Q: The target is an ABM domain-containing protein from Aspergillus: MSSGEFYNIVKLVPKPGKFNEVVEAFKTLSKYVEANEPKTQIYYAVQPYNTEELVIVEKYTDTENLKAHASTPEFKAFSKAIGPCLAQPPQMQRGGFVAGFAGRSKL

The starting nanobody, numbered sequentially, is: EVQLVESGGGLVQPGRSLTLSCAASGFIFFFIQLGWYRQAPGKQRELVAAIYEDYTFPADSVKGRFTISRDNAKNSIYLQMNSLRPEDTALYYCAAISFFTGDTYWGQGTQVTVSS

The predicted pose of the binder on its target:
């Protein structure tokens, strides 16, 4: 079972002036994923300092989880919204968990 | 096993057109990202054009001249090369990111030579 879990690291590089449009599209998609795709374990984005790039971290339970996610109208709407905003194609890397933790109770 | 097979290369005169094809085998489902790269002698491999979903990303050096497209039913991608220049002479590679592994797979390449 753990051999089925994996992470995607996705880097998006918007055209000049398009960063916020990509962020807004991601906010809409991530809200949907959180509410509707319980098999998706991690789904957030960060902006590296001094960049106009978005780095998305995703964790799926297996390839069928990813396939289902990618087939949703909401994901297709996201792809359609960001496609014209990107300066280069998404850069994608897939990996497995090595070590560490995510999430602590807030004080 | 994943295999990518390019075809359509050849010798053409400047200003002419050529269509490259890349057929994928060994994949059951779909590719996340597909593209064409090229390498001229003594130079590093460079992106020519990529396709993500329905959106294409041609390199600046070929924008307006080269068009990438895909045919999901045939599990294939194409590169339409118009207004060819001697500078386009290179070995052209097809590349795919596998949905199952996330690795990039490369074809063996097809030679395009543009000269008088």
């Amino acid at each position: 079972m753990s051999s089925g879990e994996f992470y995607n690291i996705v880097k998006l590089v918007p055209k000049p002036g398009k960063f916020n449009e990509v962020v807004e599209a991601f906010k809409t998609l991530s809200k949907y994923v959180e509410a509707n795709e319980p098999k998706t374990q991690i789904y957030y984005a960060v902006q590296p300092y001094n960049t106009e790039e978005l780095v998305i971290v995703e964790k799926y339970t297996d390839t069928e989880n990813l396939k289902a996610h990618a087939s949703t109208p909401e994901f297709k709407a996201f792809s359609k919204a960001i496609g014209p905003c990107l300066a280069q194609p998404p850069q994608m890397q897939r990996g497995g968990f090595v070590a560490g933790f995510a999430g602590r109770s807030k004080l | 096993e994943v295999q990518l097979v390019e075809s359509g290369g050849g010798l053409v005169q400047p200003g002419r057109s050529l269509t490259l094809s890349c057929a994928a085998s060994g994949f059951i489902f779909f590719f996340i990202q597909l593209g064409w790269y090229r390498q001229a002698p003594g130079k590093q491999r460079e992106l020519v054009a990529a396709i993500y979903e329905d959106y294409t990303f041609p390199a600046d050096s070929v924008k307006g001249r080269f068009t990438i497209s895909r045919d999901n039913a045939k599990n294939s991608i194409y590169l339409q090369m118009n207004s060819l220049r001697p500078e386009d002479t290179a070995l052209y590679y097809c590349a795919a990111i596998s949905f199952f592994t996330g690795d990039t797979y490369w074809g063996q390449g097809t030679q395009v030579t543009v000269s008088s």

A: Every structure and binding effect described here is a prediction, and none is a measurement.

Q: What do Q33W, A50M and T101Y do in the first trial?

A: Computed binding goes down, so the starting design remains the incumbent. Binder Gln33 and Ala50 originally rest against target Pro89, while binder Thr101 grazes target Arg94. The larger replacements may crowd the interface, but the variant cannot be placed reliably, and no single mutation can be blamed.

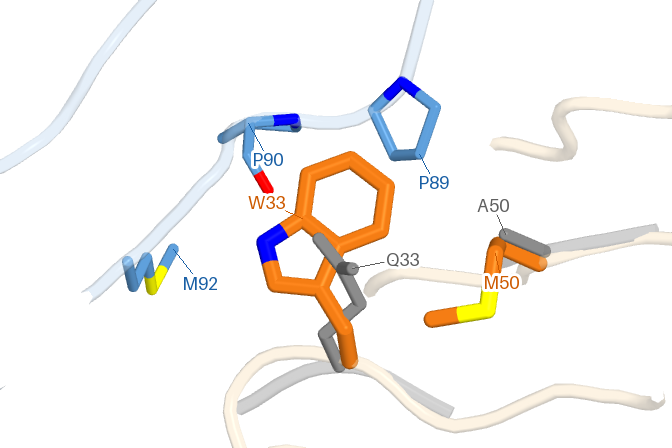
Q33W and A50M are overlaid on the earlier pose, with old side chains gray, new ones orange, and target Pro89, Pro90 and Met92 blue. These views use one predicted model apiece and draw its polar contacts as dashes; the text follows the consensus of the predictions, so the two can differ.

Q: What about T56P, in CDR2?

A: The variant is predicted to bind more tightly and becomes the incumbent. Neither threonine nor proline here touches the target consistently, but binder Tyr52 gains a contact with target Gly83. Proline restricts the backbone, so it may help by shaping the loop.

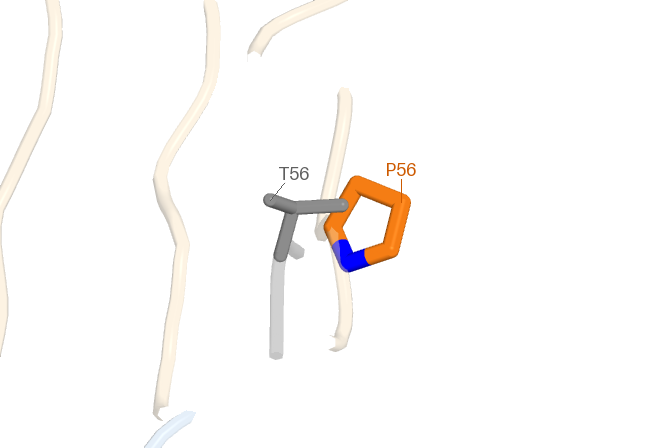
T56P is shown with no target residue near enough to draw.

Q: How does Y55R fare?

A: It is predicted to diminish binding. Binder Tyr55 lies against target Gly83 and Pro84. Arginine hydrogen-bonds to their backbone but brings its positive charge near target Lys15, and that repulsion may outweigh the new bonds.

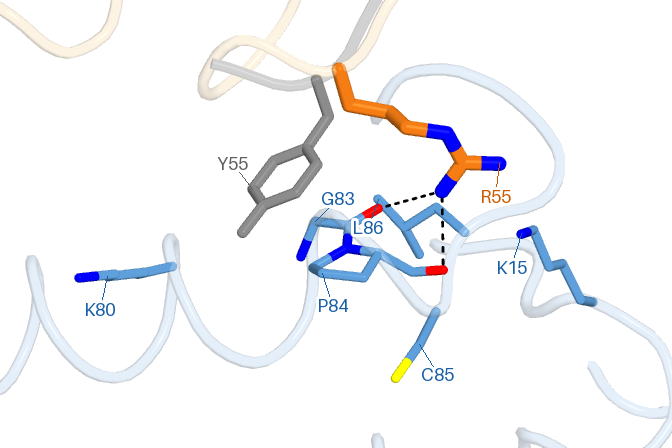
Y55R is shown with target Lys15, Gly83 and Pro84.

Q: And Y55L, F99G, T101Y and G102K together?

A: Computed binding falls sharply, and no dependable pose emerges. In the incumbent, Phe99 of CDR3 nestles against target Leu66, Ala70 and Phe75. Glycine removes that ring and loosens the backbone, a plausible cost, though the other mutations may contribute.

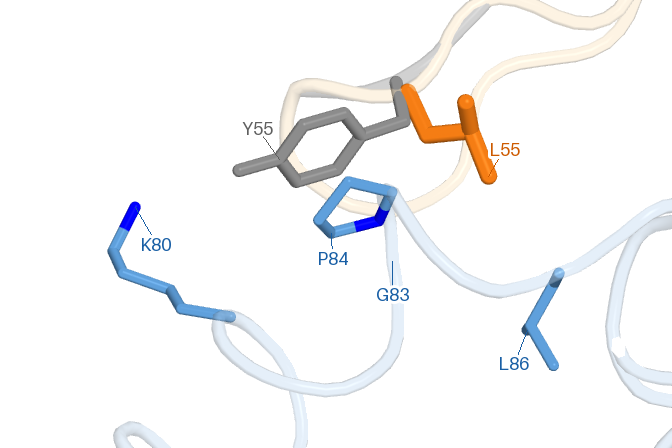
Y55L is overlaid on the earlier pose beside target Lys80, Gly83, Pro84 and Leu86.

Q: What happens with Y52F?

A: Predicted binding is about the same, so the incumbent stays. Removing the hydroxyl of binder Tyr52 costs a hydrogen bond to target Ser79, but the ring still meets that serine and target Ile82, Gly83, Leu86 and Pro90. The ring seems to matter more than the bond.

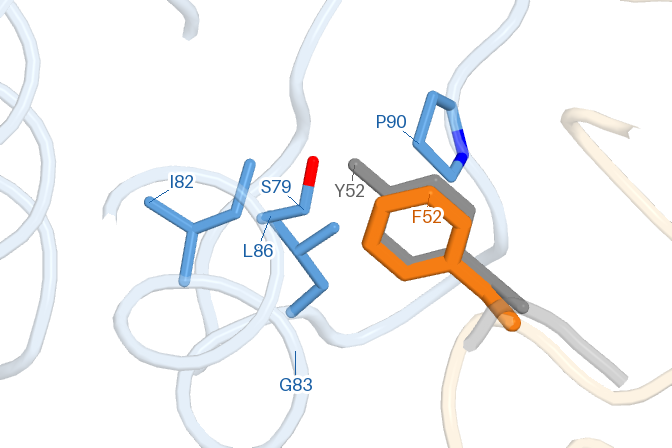
Y52F is shown among target Ser79, Ile82, Gly83, Leu86 and Pro90.

Q: And the same exchange nearby, Y55F?

A: Computed binding holds steady, and the mutation is not kept. Either ring covers target Gly83 and Pro84, suggesting that this hydroxyl adds little.

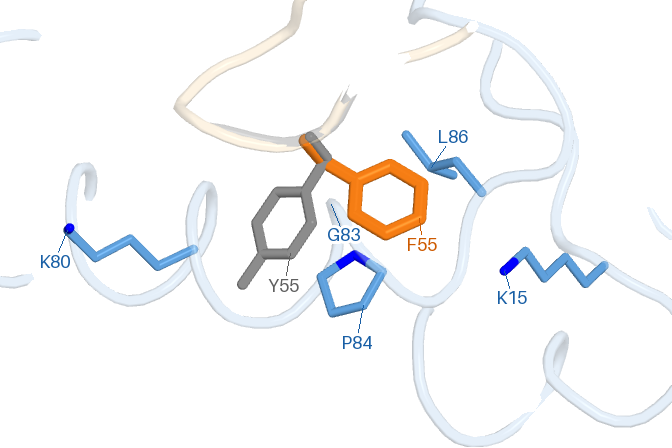
Y55F appears beside target Gly83, Pro84 and their neighbors.

Q: What comes of Y52I, Y55E, S98G and T101N?

A: This variant is predicted to bind far more weakly. It gives up both binder rings that lie against target Gly83, whereas binder Ser98 and Thr101 only brush the target to begin with. Lost aromatic packing is a reasonable guess, but the new contacts are too uncertain to confirm it.

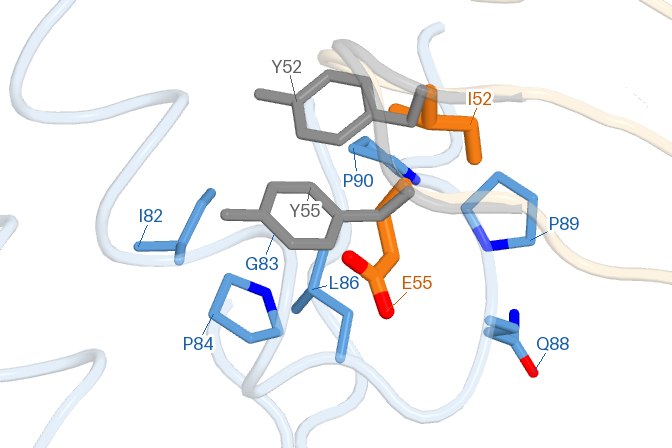
Y52I and Y55E are overlaid on the earlier pose near target Ile82, Gly83, Pro84 and Leu86.

Q: How about Y52F with F99Y and F100V?

A: Computed binding goes up greatly, making this the incumbent. Binder Tyr99 keeps the phenylalanine's contacts, adds packing against target Met92, and hydrogen-bonds to target Glu58 and Tyr60. Binder Val100 gives up target Leu66 but retains Lys67 and a backbone bond to Arg94. Binder Thr101 gains its own backbone bond to that arginine, and binder Ile32 reaches target Pro90.

Y52F alone changes little, so the gain probably comes from CDR3. Tyrosine appears well suited to a hydrophobic patch with polar partners nearby, although its effect is not separated from that of F100V.

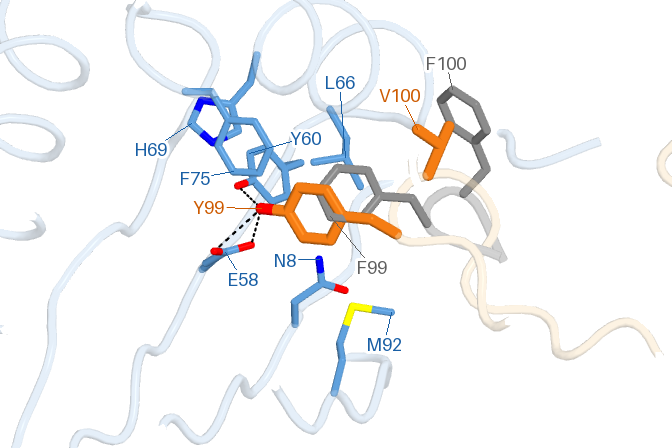
F99Y and F100V are shown with target Glu58, Tyr60, Leu66, Phe75 and Met92.

Q: What do I32N, Y55L, F57M and Y99W do?

A: They are predicted to diminish binding severely, leaving no trustworthy pose. Tryptophan lacks the hydroxyl of binder Tyr99, asparagine makes polar a side chain that meets target Pro90 and Met92, and methionine replaces a ring lying along target Leu86 to Pro89. Any of these could hurt.

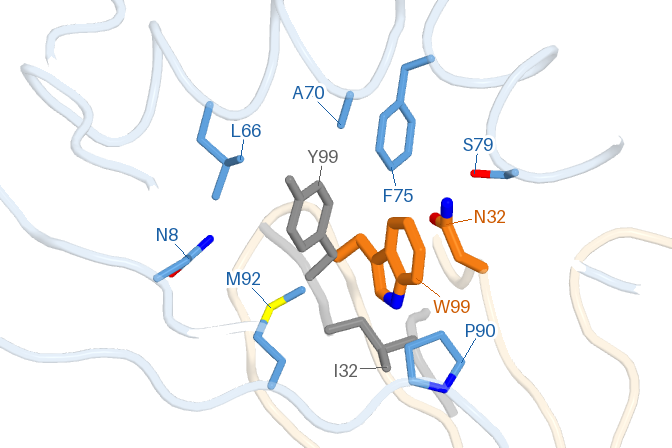
Y99W and I32N appear with target Leu66, Phe75, Pro90 and Met92.

Q: What about F30W, A50W, E53L and Y99I?

A: Much weaker binding is predicted. Binder Ile99 still touches target Phe75 and Met92 but loses the hydrogen bonds to Glu58, Tyr60 and Arg94. Binder Trp30 loses target Ala70, while binder Leu53 stays against target Ser79. Binder Trp50 presses on target Pro89 as binder Ile32 and Gln33 lose their packing, perhaps displaced by its bulk.

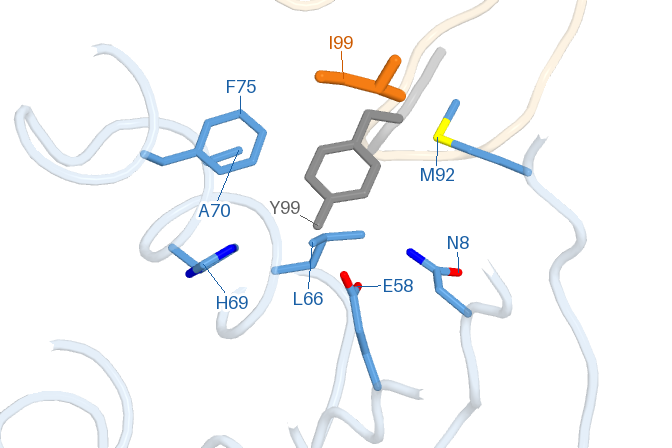
Y99I is shown with target Glu58, Leu66, Phe75 and Met92.

Q: How does D103Q compare?

A: Predicted binding is essentially unchanged, and the incumbent stands. Neither side chain makes lasting contact with the target, which may explain why the charge matters little.

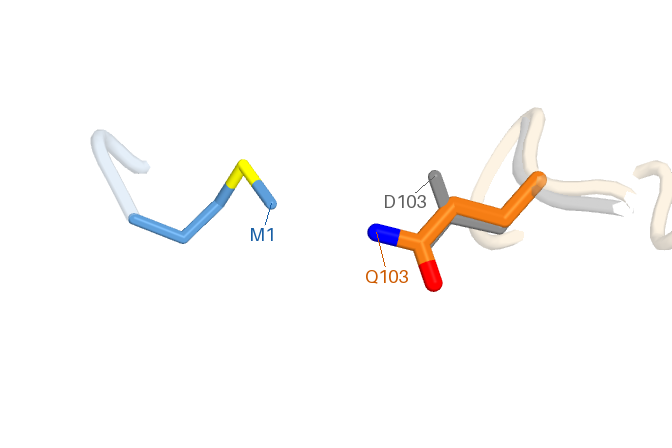
D103Q is shown with target Met1.

Q: And I28T, F29S, Q33E and Y55T?

A: The combination is predicted to boost binding, and all four are carried forward. Binder Thr55 trades ring packing for a hydrogen bond to the backbone of target Gly83, and binder Glu33 stays against target Pro89. Binder positions 28 and 29 have no stable contacts before or after, but neighboring Phe30 now meets target Phe75 and Ser79. CDR1 may settle differently, though no one mutation can take the credit.

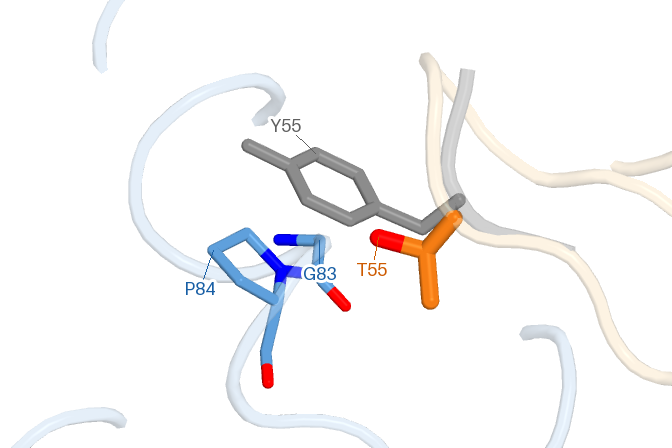
Y55T appears beside target Gly83 and Pro84.

Q: What follows from F30G, E53A and T104R?

A: Computed binding goes down. Binder Gly30 has no ring to offer target Phe75 and Ser79. Binder Ala53 still touches that serine but loses glutamate's hydrogen bond to it and the contact with target Lys80. Binder Phe27 and Thr55 also lose contacts, while position 104 stays off the target. Trimming the two side chains is the likelier cause.

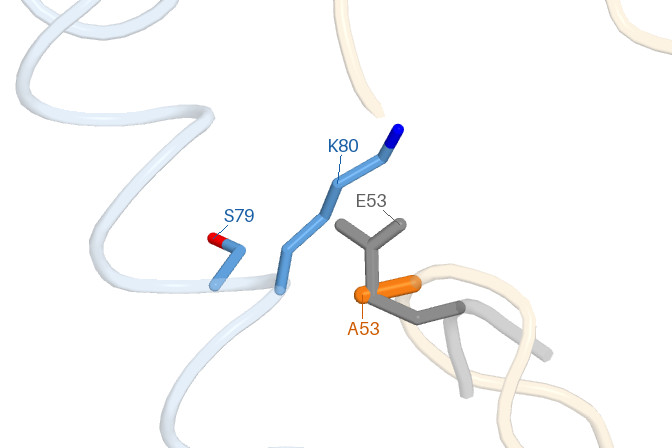
E53A is shown with target Ser79 and Lys80.

Q: What does T101A do?

A: It leaves predicted binding about level and is not adopted. The hydrogen bond to target Arg94 uses the binder's backbone, so alanine makes it too. Binder Phe27 slips off target Lys67 without evident cost.

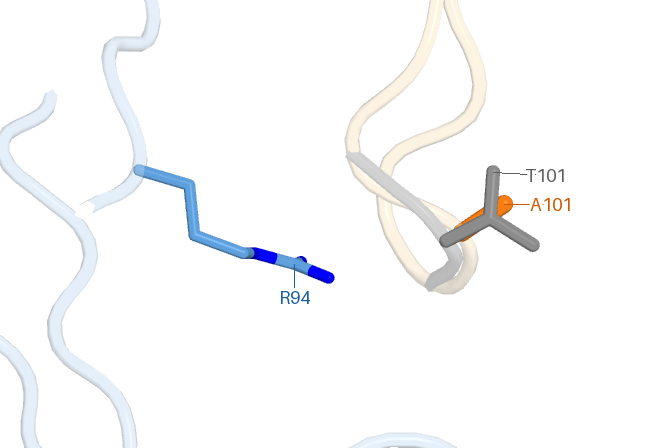
T101A appears beside target Arg94.

Q: How do F52Y, E53L, F57N and T101Y fare?

A: The variant is predicted to bind much more weakly, and its placement is uncertain. Tyrosine and phenylalanine perform alike at binder position 52 earlier, so suspicion falls on losing binder Glu53's hydrogen bond, removing the Phe57 ring, or enlarging position 101.

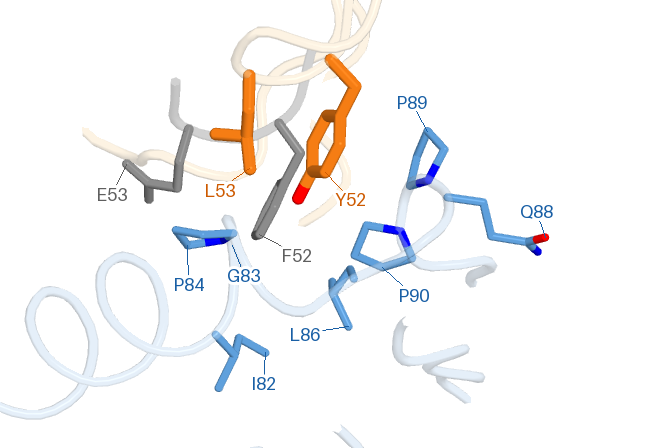
F52Y and E53L are shown near target Ile82, Gly83, Leu86 and Pro90.

Q: And F30T, Y99L and V100F?

A: Computed binding drops steeply. Binder Leu99 only skims target Met92 and Arg94, without the tyrosine's hydrogen bonds, and binder Thr30 loses target Phe75 and Ser79. Binder Ile32 and Thr101 lose contacts too. Binder Phe100 reaches target Leu66 and Ala70, and binder Phe31 meets target Phe75, but this apparently cannot compensate.

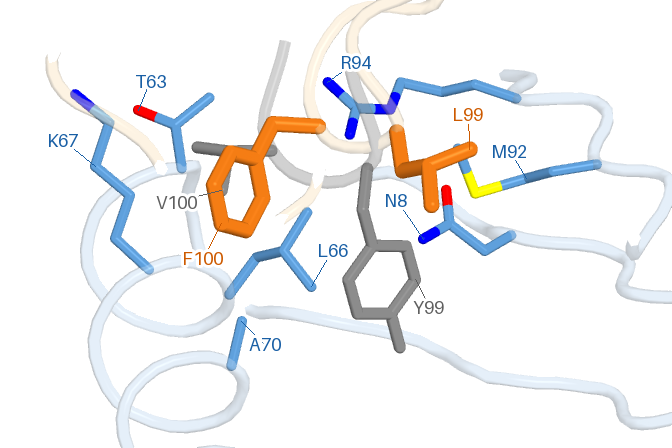
Y99L and V100F appear with target Leu66, Ala70, Met92 and Arg94.

Q: Which design comes out best overall?

A: The one carrying I28T, F29S, Q33E, Y52F, Y55T, T56P, F99Y and F100V, which is predicted to bind far more tightly than the start: EVQLVESGGGLVQPGRSLTLSCAASGFTSFFIELGWYRQAPGKQRELVAAIFEDTPFPADSVKGRFTISRDNAKNSIYLQMNSLRPEDTALYYCAAISYVTGDTYWGQGTQVTVSS

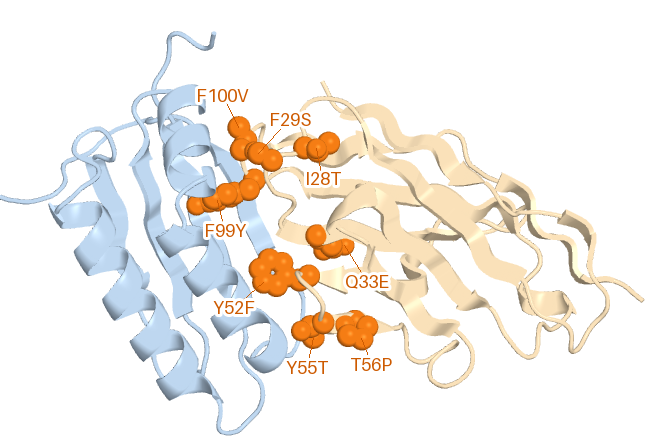
The final complex shows the target in pale blue, the binder in pale orange and the changed side chains as orange spheres.

Q: What does this target want from a binder?

A: The predictions favor tyrosine at binder position 99, with its ring against target Leu66, Ala70, Phe75 and Met92 and its hydroxyl reaching Glu58 and Tyr60. Binder positions 100 and 101 hold target Arg94 through the backbone, and modest side chains suffice there.

Binder rings at 52 and 57 cover the target's stretch from Ile82 to Pro90, with binder Pro56 possibly steadying the loop. Binder Phe30 and Ile32 add hydrophobic packing, while Glu53 and Thr55 supply hydrogen bonds.

The predictions disfavor arginine at binder position 55, near target Lys15. They also argue against stripping the rings from binder positions 30, 52 or 57, adding bulk at 50 or 101, and putting glycine, an aliphatic residue or tryptophan at 99, though these warnings rest on combined mutations.